# A helical minibinder against a Leptospiraceae anti-sigma factor antagonist

The site on this anti-sigma factor antagonist from Leptospiraceae poses a problem of mixed chemistry. Its largely helical surface sets isoleucines, valines and leucines beside serines, a tyrosine and charged side chains. A binder has to cover the nonpolar parts without stranding polar groups away from water.

Target sequence: MEIKTKKIGKHTLVHLNGRLDITHSDEVEAKLADDVQNGDGDIIINLELISYISSSGIRIFVGMVRELDKQGRKLKLCCITPPVKKVFDVVELLDLFEVFETEQEAVNSLSK

Starting binder, 70 residues: SEKEIIKRLKERLKELKKKLENSDYENYKKEVKKVARDFIMFVAKFDGDSKDNRDLIEIFDKVIERLVGQ

A model of the two together, with the target as the first chain:
Amino acid sequence: MEIKTKKIGKHTLVHLNGRLDITHSDEVEAKLADDVQNGDGDIIINLELISYISSSGIRIFVGMVRELDKQGRKLKLCCITPPVKKVFDVVELLDLFEVFETEQEAVNSLSK
Amino acid sequence: SEKEIIKRLKERLKELKKKLENSDYENYKKEVKKVARDFIMFVAKFDGDSKDNRDLIEIFDKVIERLVGQ
Repeated sequence: MEIKTKKIGKHTLVHLNGRLDITHSDEVEAKLADDVQNGDGDIIINLELISYISSSGIRIFVGMVRELDKQGRKLKLCCITPPVKKVFDVVELLDLFEVFETEQEAVNSLSK
Repeated sequence: SEKEIIKRLKERLKELKKKLENSDYENYKKEVKKVARDFIMFVAKFDGDSKDNRDLIEIFDKVIERLVGQ
């Protein structure tokens, strides 16, 4: 799993490349843990290079939304691929997230 | 209790896995969606014990992979 992070002001843009199976989802959660607990901006997850998501992948995003909401911060998802969208549709949890078709739309949604 | 909820979810997932091995997704679509939603919401709520839920997560993921044709 490749995880790249970039700051946009106080906000964080995350690029994931690979498969969000159980092992790699734990890796992503650990990598982002400090920003989730101690950061002060929104987090954008770009999923364009994610070909698979497990329940663990959705679980970490649900957990992040909840924690960030307590802090007045947002989790934003963009570029969801068709195979990943099928999983979200089965569990009917996509409505918990701010979802954008493109990264630029997600970036444009960031508060100043 | 958390242990009782986990036990019930494991039983439901095990039954679903067996049913899906023998029949089509469309026969169990609503049951699968409810179990999937309950499982993710429960695990997200009690995330502090995610290691203890790893076997349940693996069972659930195999059910979902079957349903989406992966």

The binder meets the site with its second and third helices. Each round alters the best design so far, called the incumbent, and is compared with it. All structures and effects on binding are computed rather than measured.

## Round 1: L67P

With L67P, the predicted interface is worse than the incumbent's, and the change is dropped. Binder Leu67, in helix 3, only grazes target Val90, yet the proline variant cannot be placed reliably on the target. Proline lacks a backbone NH and may disrupt the helix.

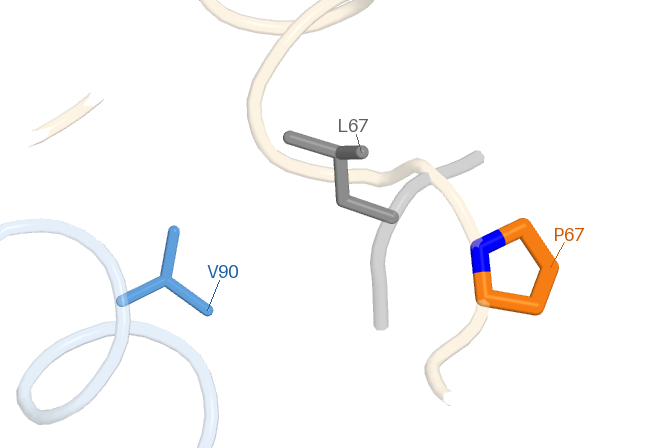
L67P near target Val90, with the old side chain gray, the new one orange and target residues blue. Each close-up shows one of several predicted models, with close polar atoms joined by dashes; the discussion ignores those that don't recur across predictions.

## Round 2: K33G and I57L

Following K33G and I57L, the target is predicted to be bound better, and both are carried forward. In binder helix 2, Gly33 gives up the lysine's salt bridge to target Glu92 and just brushes Val90 and Val91. In helix 3, position 57 shifts from target Ile22 to Ser55, which binder Phe60 largely leaves. Binder Arg37, Ile40 and Met41 gain contact with target Val91, Arg59 and Val62, respectively. Helix 2 may be seating more closely, though neither change can be credited alone.

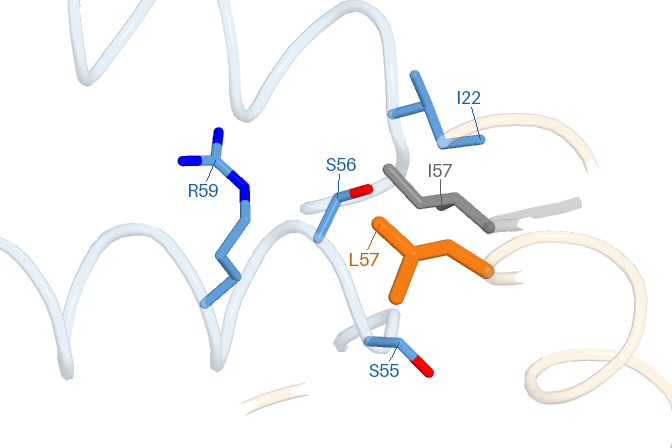
I57L with target Ile22, Ser55, Ser56 and Arg59.

## Round 3: D61L

After D61L, predicted binding is sharply reduced, and aspartate stays. Binder Asp61, in helix 3, lies against target Ser54 and Ser55 and hydrogen-bonds to both the backbone and side chain of Ser55. Leucine's side chain cannot accept such bonds, which probably explains why no dependable binding arrangement emerges.

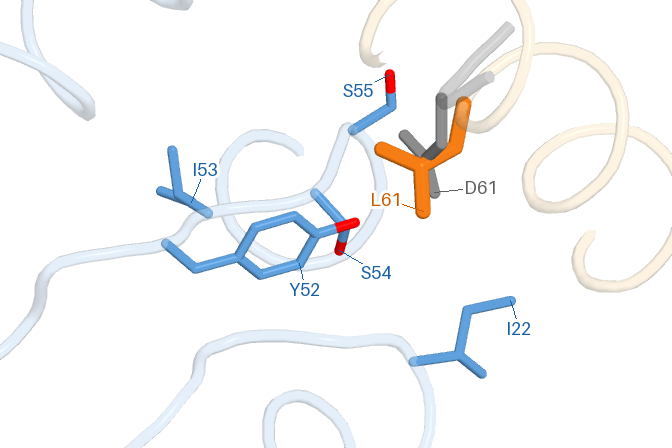
D61L among target Ile22, Tyr52, Ile53, Ser54 and Ser55.

## Round 4: R37Q and K45G

Introducing R37Q and K45G in helix 2 is expected to leave binding about the same, so the incumbent stands. Like the arginine, binder Gln37 touches target Leu93 and hydrogen-bonds to the Glu92 backbone, and it also bonds to the Val91 backbone. Gly45 loses most of the lysine's contact with target Arg66, while the backbone of binder Met41 gains a hydrogen bond there. Neither positive charge seems essential.

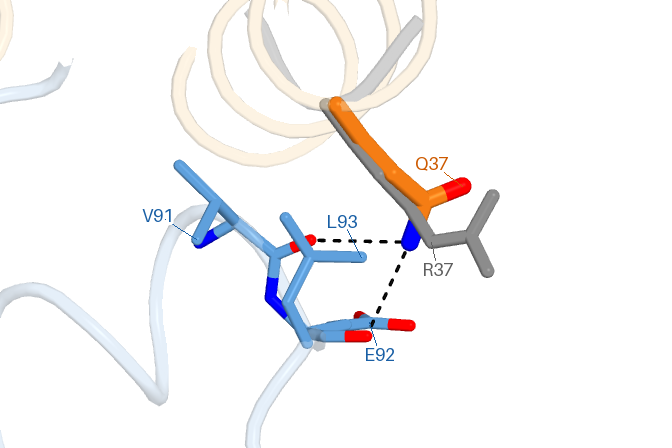
R37Q beside target Val91, Glu92 and Leu93.

## Round 5: L57S

The modelled interface with L57S is roughly equal to the incumbent's, and leucine is retained. Binder Leu57 rests on target Ser55, whereas serine only skims Ser55 and Ser56. Binder Arg37 also loses touch with target Val91. A large nonpolar side chain appears unnecessary at 57.

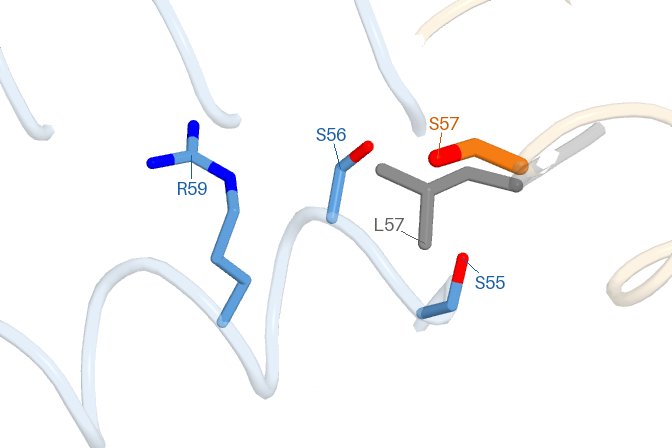
L57S near target Ser55, Ser56 and Arg59.

## Round 6: V43N

Following V43N, the target is predicted to be bound less well, and valine stays. Both side chains reach from binder helix 2 to target Arg59, but binder Leu57 loses its contact with target Ser55. A polar amide may be a poorer partner for the arginine's hydrocarbon stem.

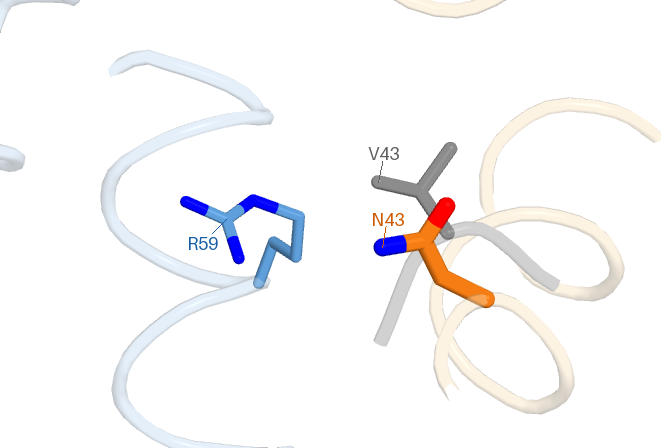
V43N against target Arg59.

## Round 7: R37A and E58W

With R37A and E58W, computed binding is essentially unaltered, and neither is adopted. Binder Ala37 still meets target Val91 and Leu93 but loses the hydrogen bond to the Glu92 backbone. In helix 3, Trp58 lies against target Ile22, as the glutamate did. Either both positions are tolerant or the effects cancel.

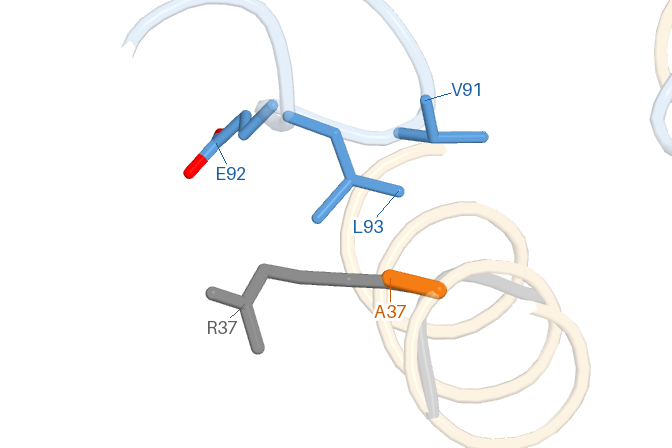
R37A beside target Val91, Glu92 and Leu93.

## Round 8: V43Y

Introducing V43Y is predicted to leave binding intact, and the incumbent remains. Tyrosine takes over valine's contact with target Arg59. Binder Ala36 gains target Val91 and the Met41 backbone bonds to target Arg66, while binder Leu57 leaves Ser55. That last loss also accompanied asparagine, so it is unlikely to explain round 6 by itself.

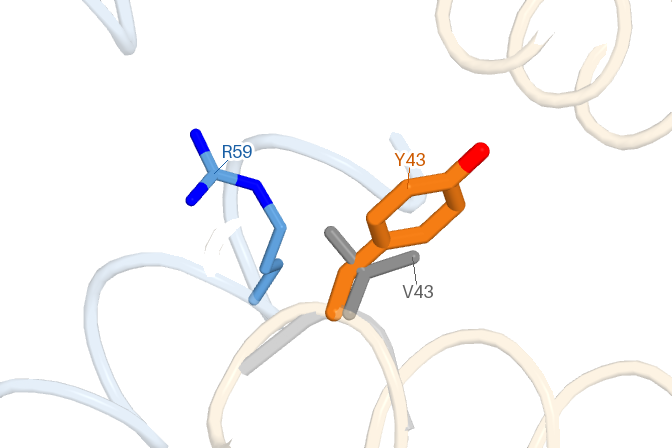
V43Y against target Arg59.

## Round 9: E65D

E65D gives a better predicted interface than the incumbent's and is carried forward. At this helix 3 position, both acids touch target Tyr52 and hydrogen-bond to it, so the contacts do not explain the gain. Aspartate, shorter by one methylene, may pay less in lost flexibility to make the bond.

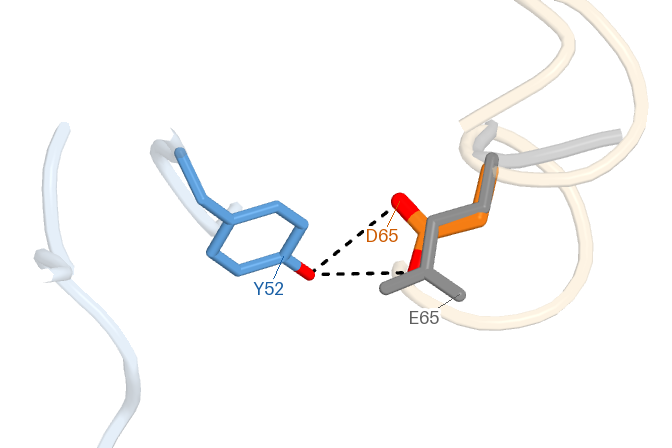
E65D beside target Tyr52.

## Round 10: F60I

Following F60I, the target is expected to be bound better, and isoleucine joins the incumbent. Old and new side chains in binder helix 3 both make only glancing contact with target Ser55. The benefit may lie in how the binder's own helices fit together, but the contacts leave it unexplained.

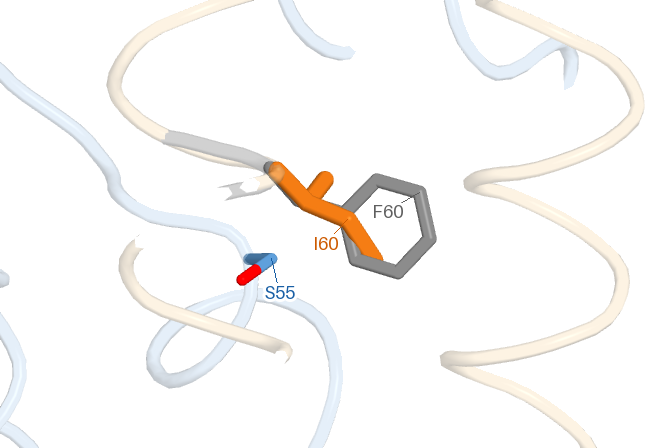
F60I near target Ser55.

## Round 11: I40A

After I40A, predicted binding is greatly reduced, so isoleucine stays. From helix 2, binder Ile40 spans target Ser55, Ile58, Arg59 and Leu93, whereas alanine scarcely reaches Ile58 and Arg59. Neighboring Met41 also loses target Val62, Leu93 and Leu96, and binder Gln70 gains Tyr52. Removing this bulk probably hollows out the interface's nonpolar center.

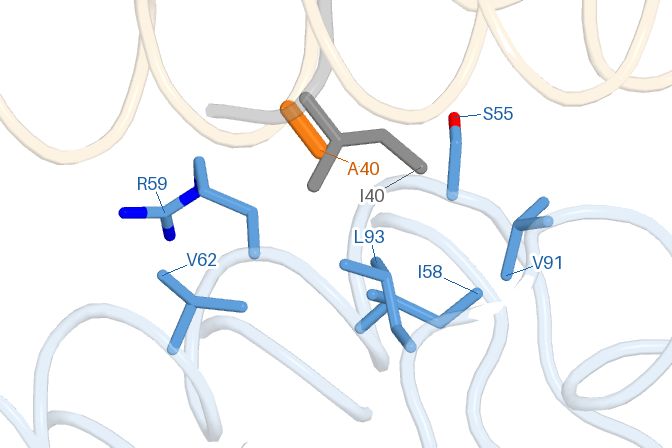
I40A among target Ser55, Ile58, Arg59, Val62, Val91 and Leu93.

## Round 12: D61Y

Introducing D61Y is predicted to lower binding steeply, and it is discarded. The tyrosine touches target Tyr52, Ile53, Ser54 and Val87 and bonds to the Ile53 backbone, but aspartate's bonds to Ser55 are gone. Binder Ile64 also loses target Val87, and binder Asp65 loses Tyr52. As with leucine, nonpolar surface seems no substitute for the small carboxylate.

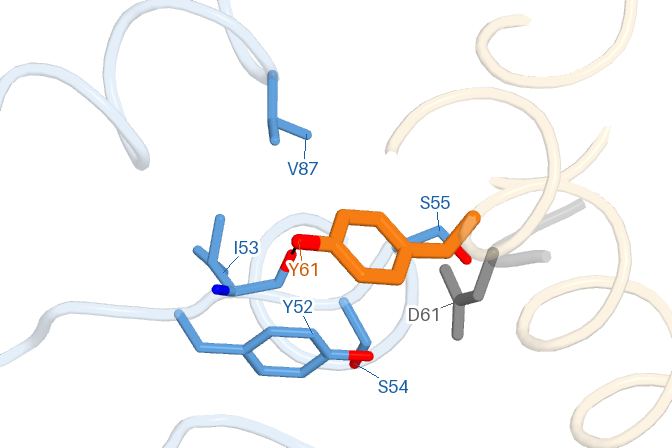
D61Y among target Tyr52, Ile53, Ser54, Ser55 and Val87.

## Round 13: V43H

The modelled interface with V43H is far worse than the incumbent's, and valine remains. Histidine keeps the contact with target Arg59, and binder Ile40 even gains target Val91, so the contacts do not account for the drop. Since the larger tyrosine was tolerated, polarity is a likelier cause than size.

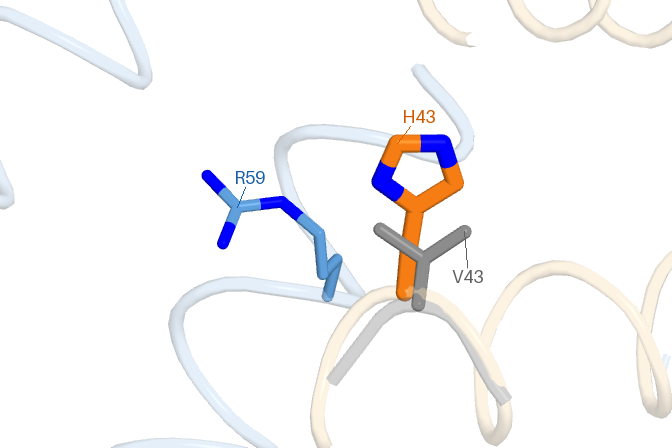
V43H against target Arg59.

## Round 14: A44L and Q70D

Following A44L and Q70D, the target is predicted to be bound much less well, and both are dropped. In helix 2, binder Ala44 touches target Val62, and leucine extends to Arg59 and Gly63 as well. At the binder's tail, Asp70 loses glutamine's bond to the target Pro83 backbone. Binder Lys45 leaves target Arg66, and binder Leu57 and Asp61 each lose contact at Ser55. Leucine may wedge the proteins apart, but the two effects cannot be separated.

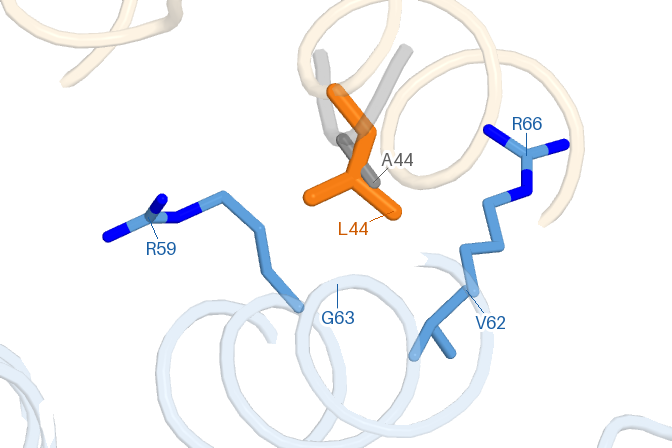
A44L with target Arg59, Val62, Gly63 and Arg66.

## Round 15: I40L and Q70F

With I40L and Q70F, computed binding is strongly reduced, and neither is kept. Binder Leu40 meets the same target residues as isoleucine, while Phe70 trades the Pro83 backbone bond for contact with target Tyr52, Pro83 and Val87. Binder Met41 loses target Val62, and binder Arg54 loses its packing against Ile22. Altered branching at 40 or the new ring at 70 could be shifting the binder.

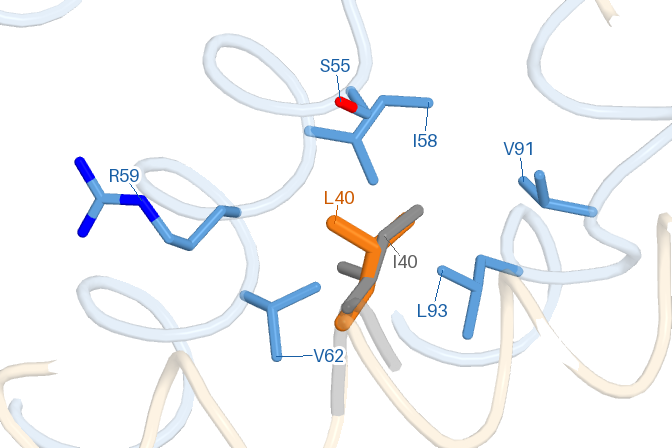
I40L among target Ser55, Ile58, Arg59, Val62, Val91 and Leu93.

## Round 16: V43L and D49A

Introducing V43L and D49A is expected to raise binding, and both enter the incumbent. Binder Leu43 stays against target Arg59, while position 49, in helix 3, has no lasting target contact either way. Binder Ser50 now touches and hydrogen-bonds to Arg59, although the Leu57 backbone loses a bond to target Ser55. Leucine may suit the arginine's stem, or Ala49 may reposition Ser50.

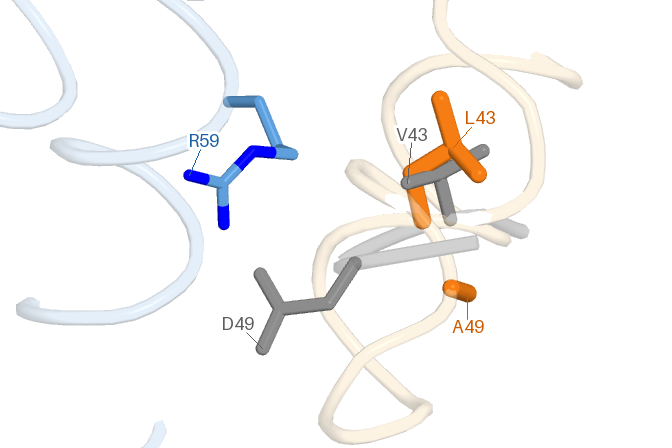
V43L and D49A, shown with target Arg59.

## Round 17: R12I

R12I gives a worse predicted interface than the incumbent's, so arginine stays. Neither residue at this helix 1 position holds a contact with the target. Even so, binder Asp65 loses target Tyr52 and Ser50 fits less closely against Arg59, while binder Leu57 and Ile60 gain contact with Ser55. The effect is presumably indirect, through the binder's fold.

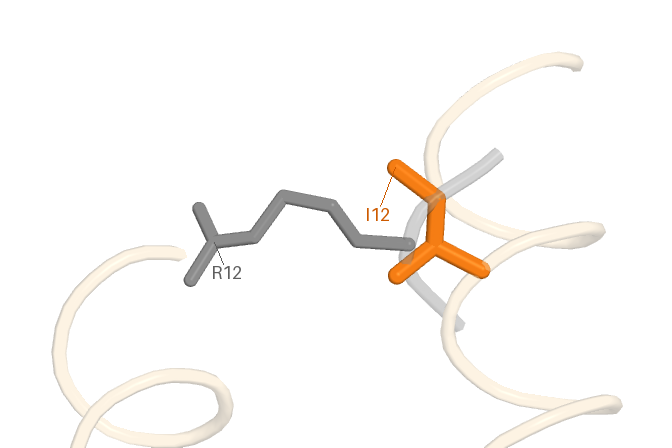
R12I, with no target residue near enough to be drawn.

## Round 18: M41I and K51P

Following M41I and K51P, the target is predicted to be bound far worse, and both are rejected. Binder Met41 reaches target Val62, Leu93 and Leu96, but the shorter isoleucine retains only Leu93. Position 51 stays clear of the target, yet adjacent Ser50 loses Arg59. Binder Arg37 swaps its salt bridge with target Glu92 for a backbone bond, and Lys45 nears the like-charged target Arg66. Lost reach at 41 and proline strain in helix 3 are both plausible causes.

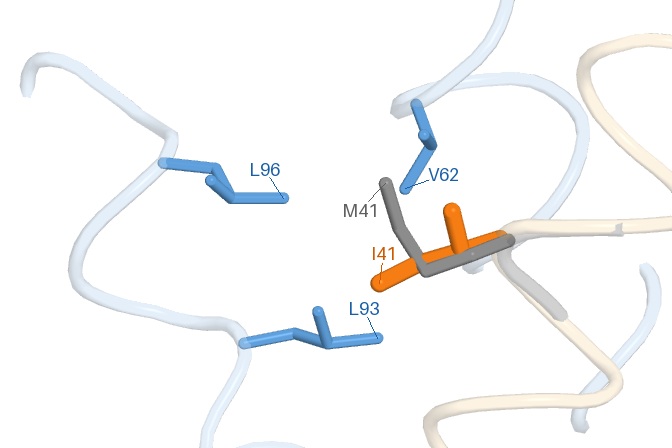
M41I with target Val62, Leu93 and Leu96.

## The resulting design

The best design overall is the incumbent from round 16, carrying K33G, V43L, D49A, I57L, F60I and E65D. Its interface is modelled with confidence, and it is predicted to bind far better than the starting binder.

Final sequence: SEKEIIKRLKERLKELKKKLENSDYENYKKEVGKVARDFIMFLAKFDGASKDNRDLLEIIDKVIDRLVGQ

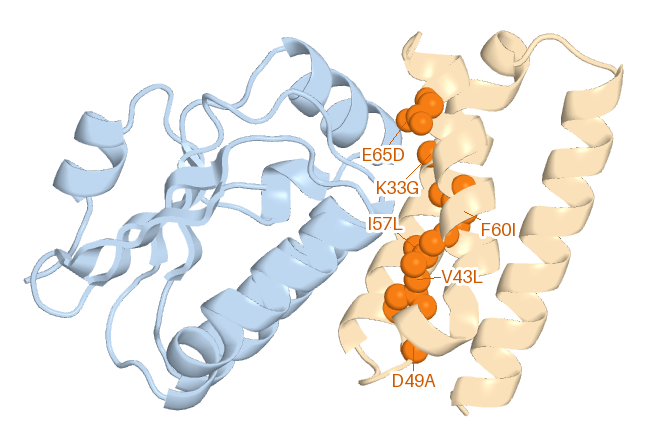
The final complex, with the target pale blue, the binder pale orange and side chains that differ from the start as orange spheres.

## What the target wants from a binder

The predictions favor a nonpolar center on binder helix 2. Ile40 supplies bulk against target Ile58, Val91 and Leu93, and alanine there is costly. On the weaker evidence of paired changes, they favor long, flexible Met41 across target Val62, Leu93 and Leu96, and small Ala44 against Val62. Position 43 suits a nonpolar side chain along target Arg59, with Ser50 hydrogen-bonding to that arginine.

On helix 3, the predictions favor short acids: Asp61 for target Ser55 and Asp65 for target Tyr52. Around them, binder Arg54 pairs with target Asp26, while Ile64, Leu67 and Val68 cover target Val87, Val90 and Lys86. Isoleucine is preferred to phenylalanine at 60, and positions 37, 45, 57 and 58 appear tolerant.

The predictions argue against leucine or tyrosine at 61, asparagine or histidine at 43, and proline in helix 3. They also advise care in replacing Gln70 or the distant Arg12. A larger side chain with more contacts does not necessarily improve predicted binding.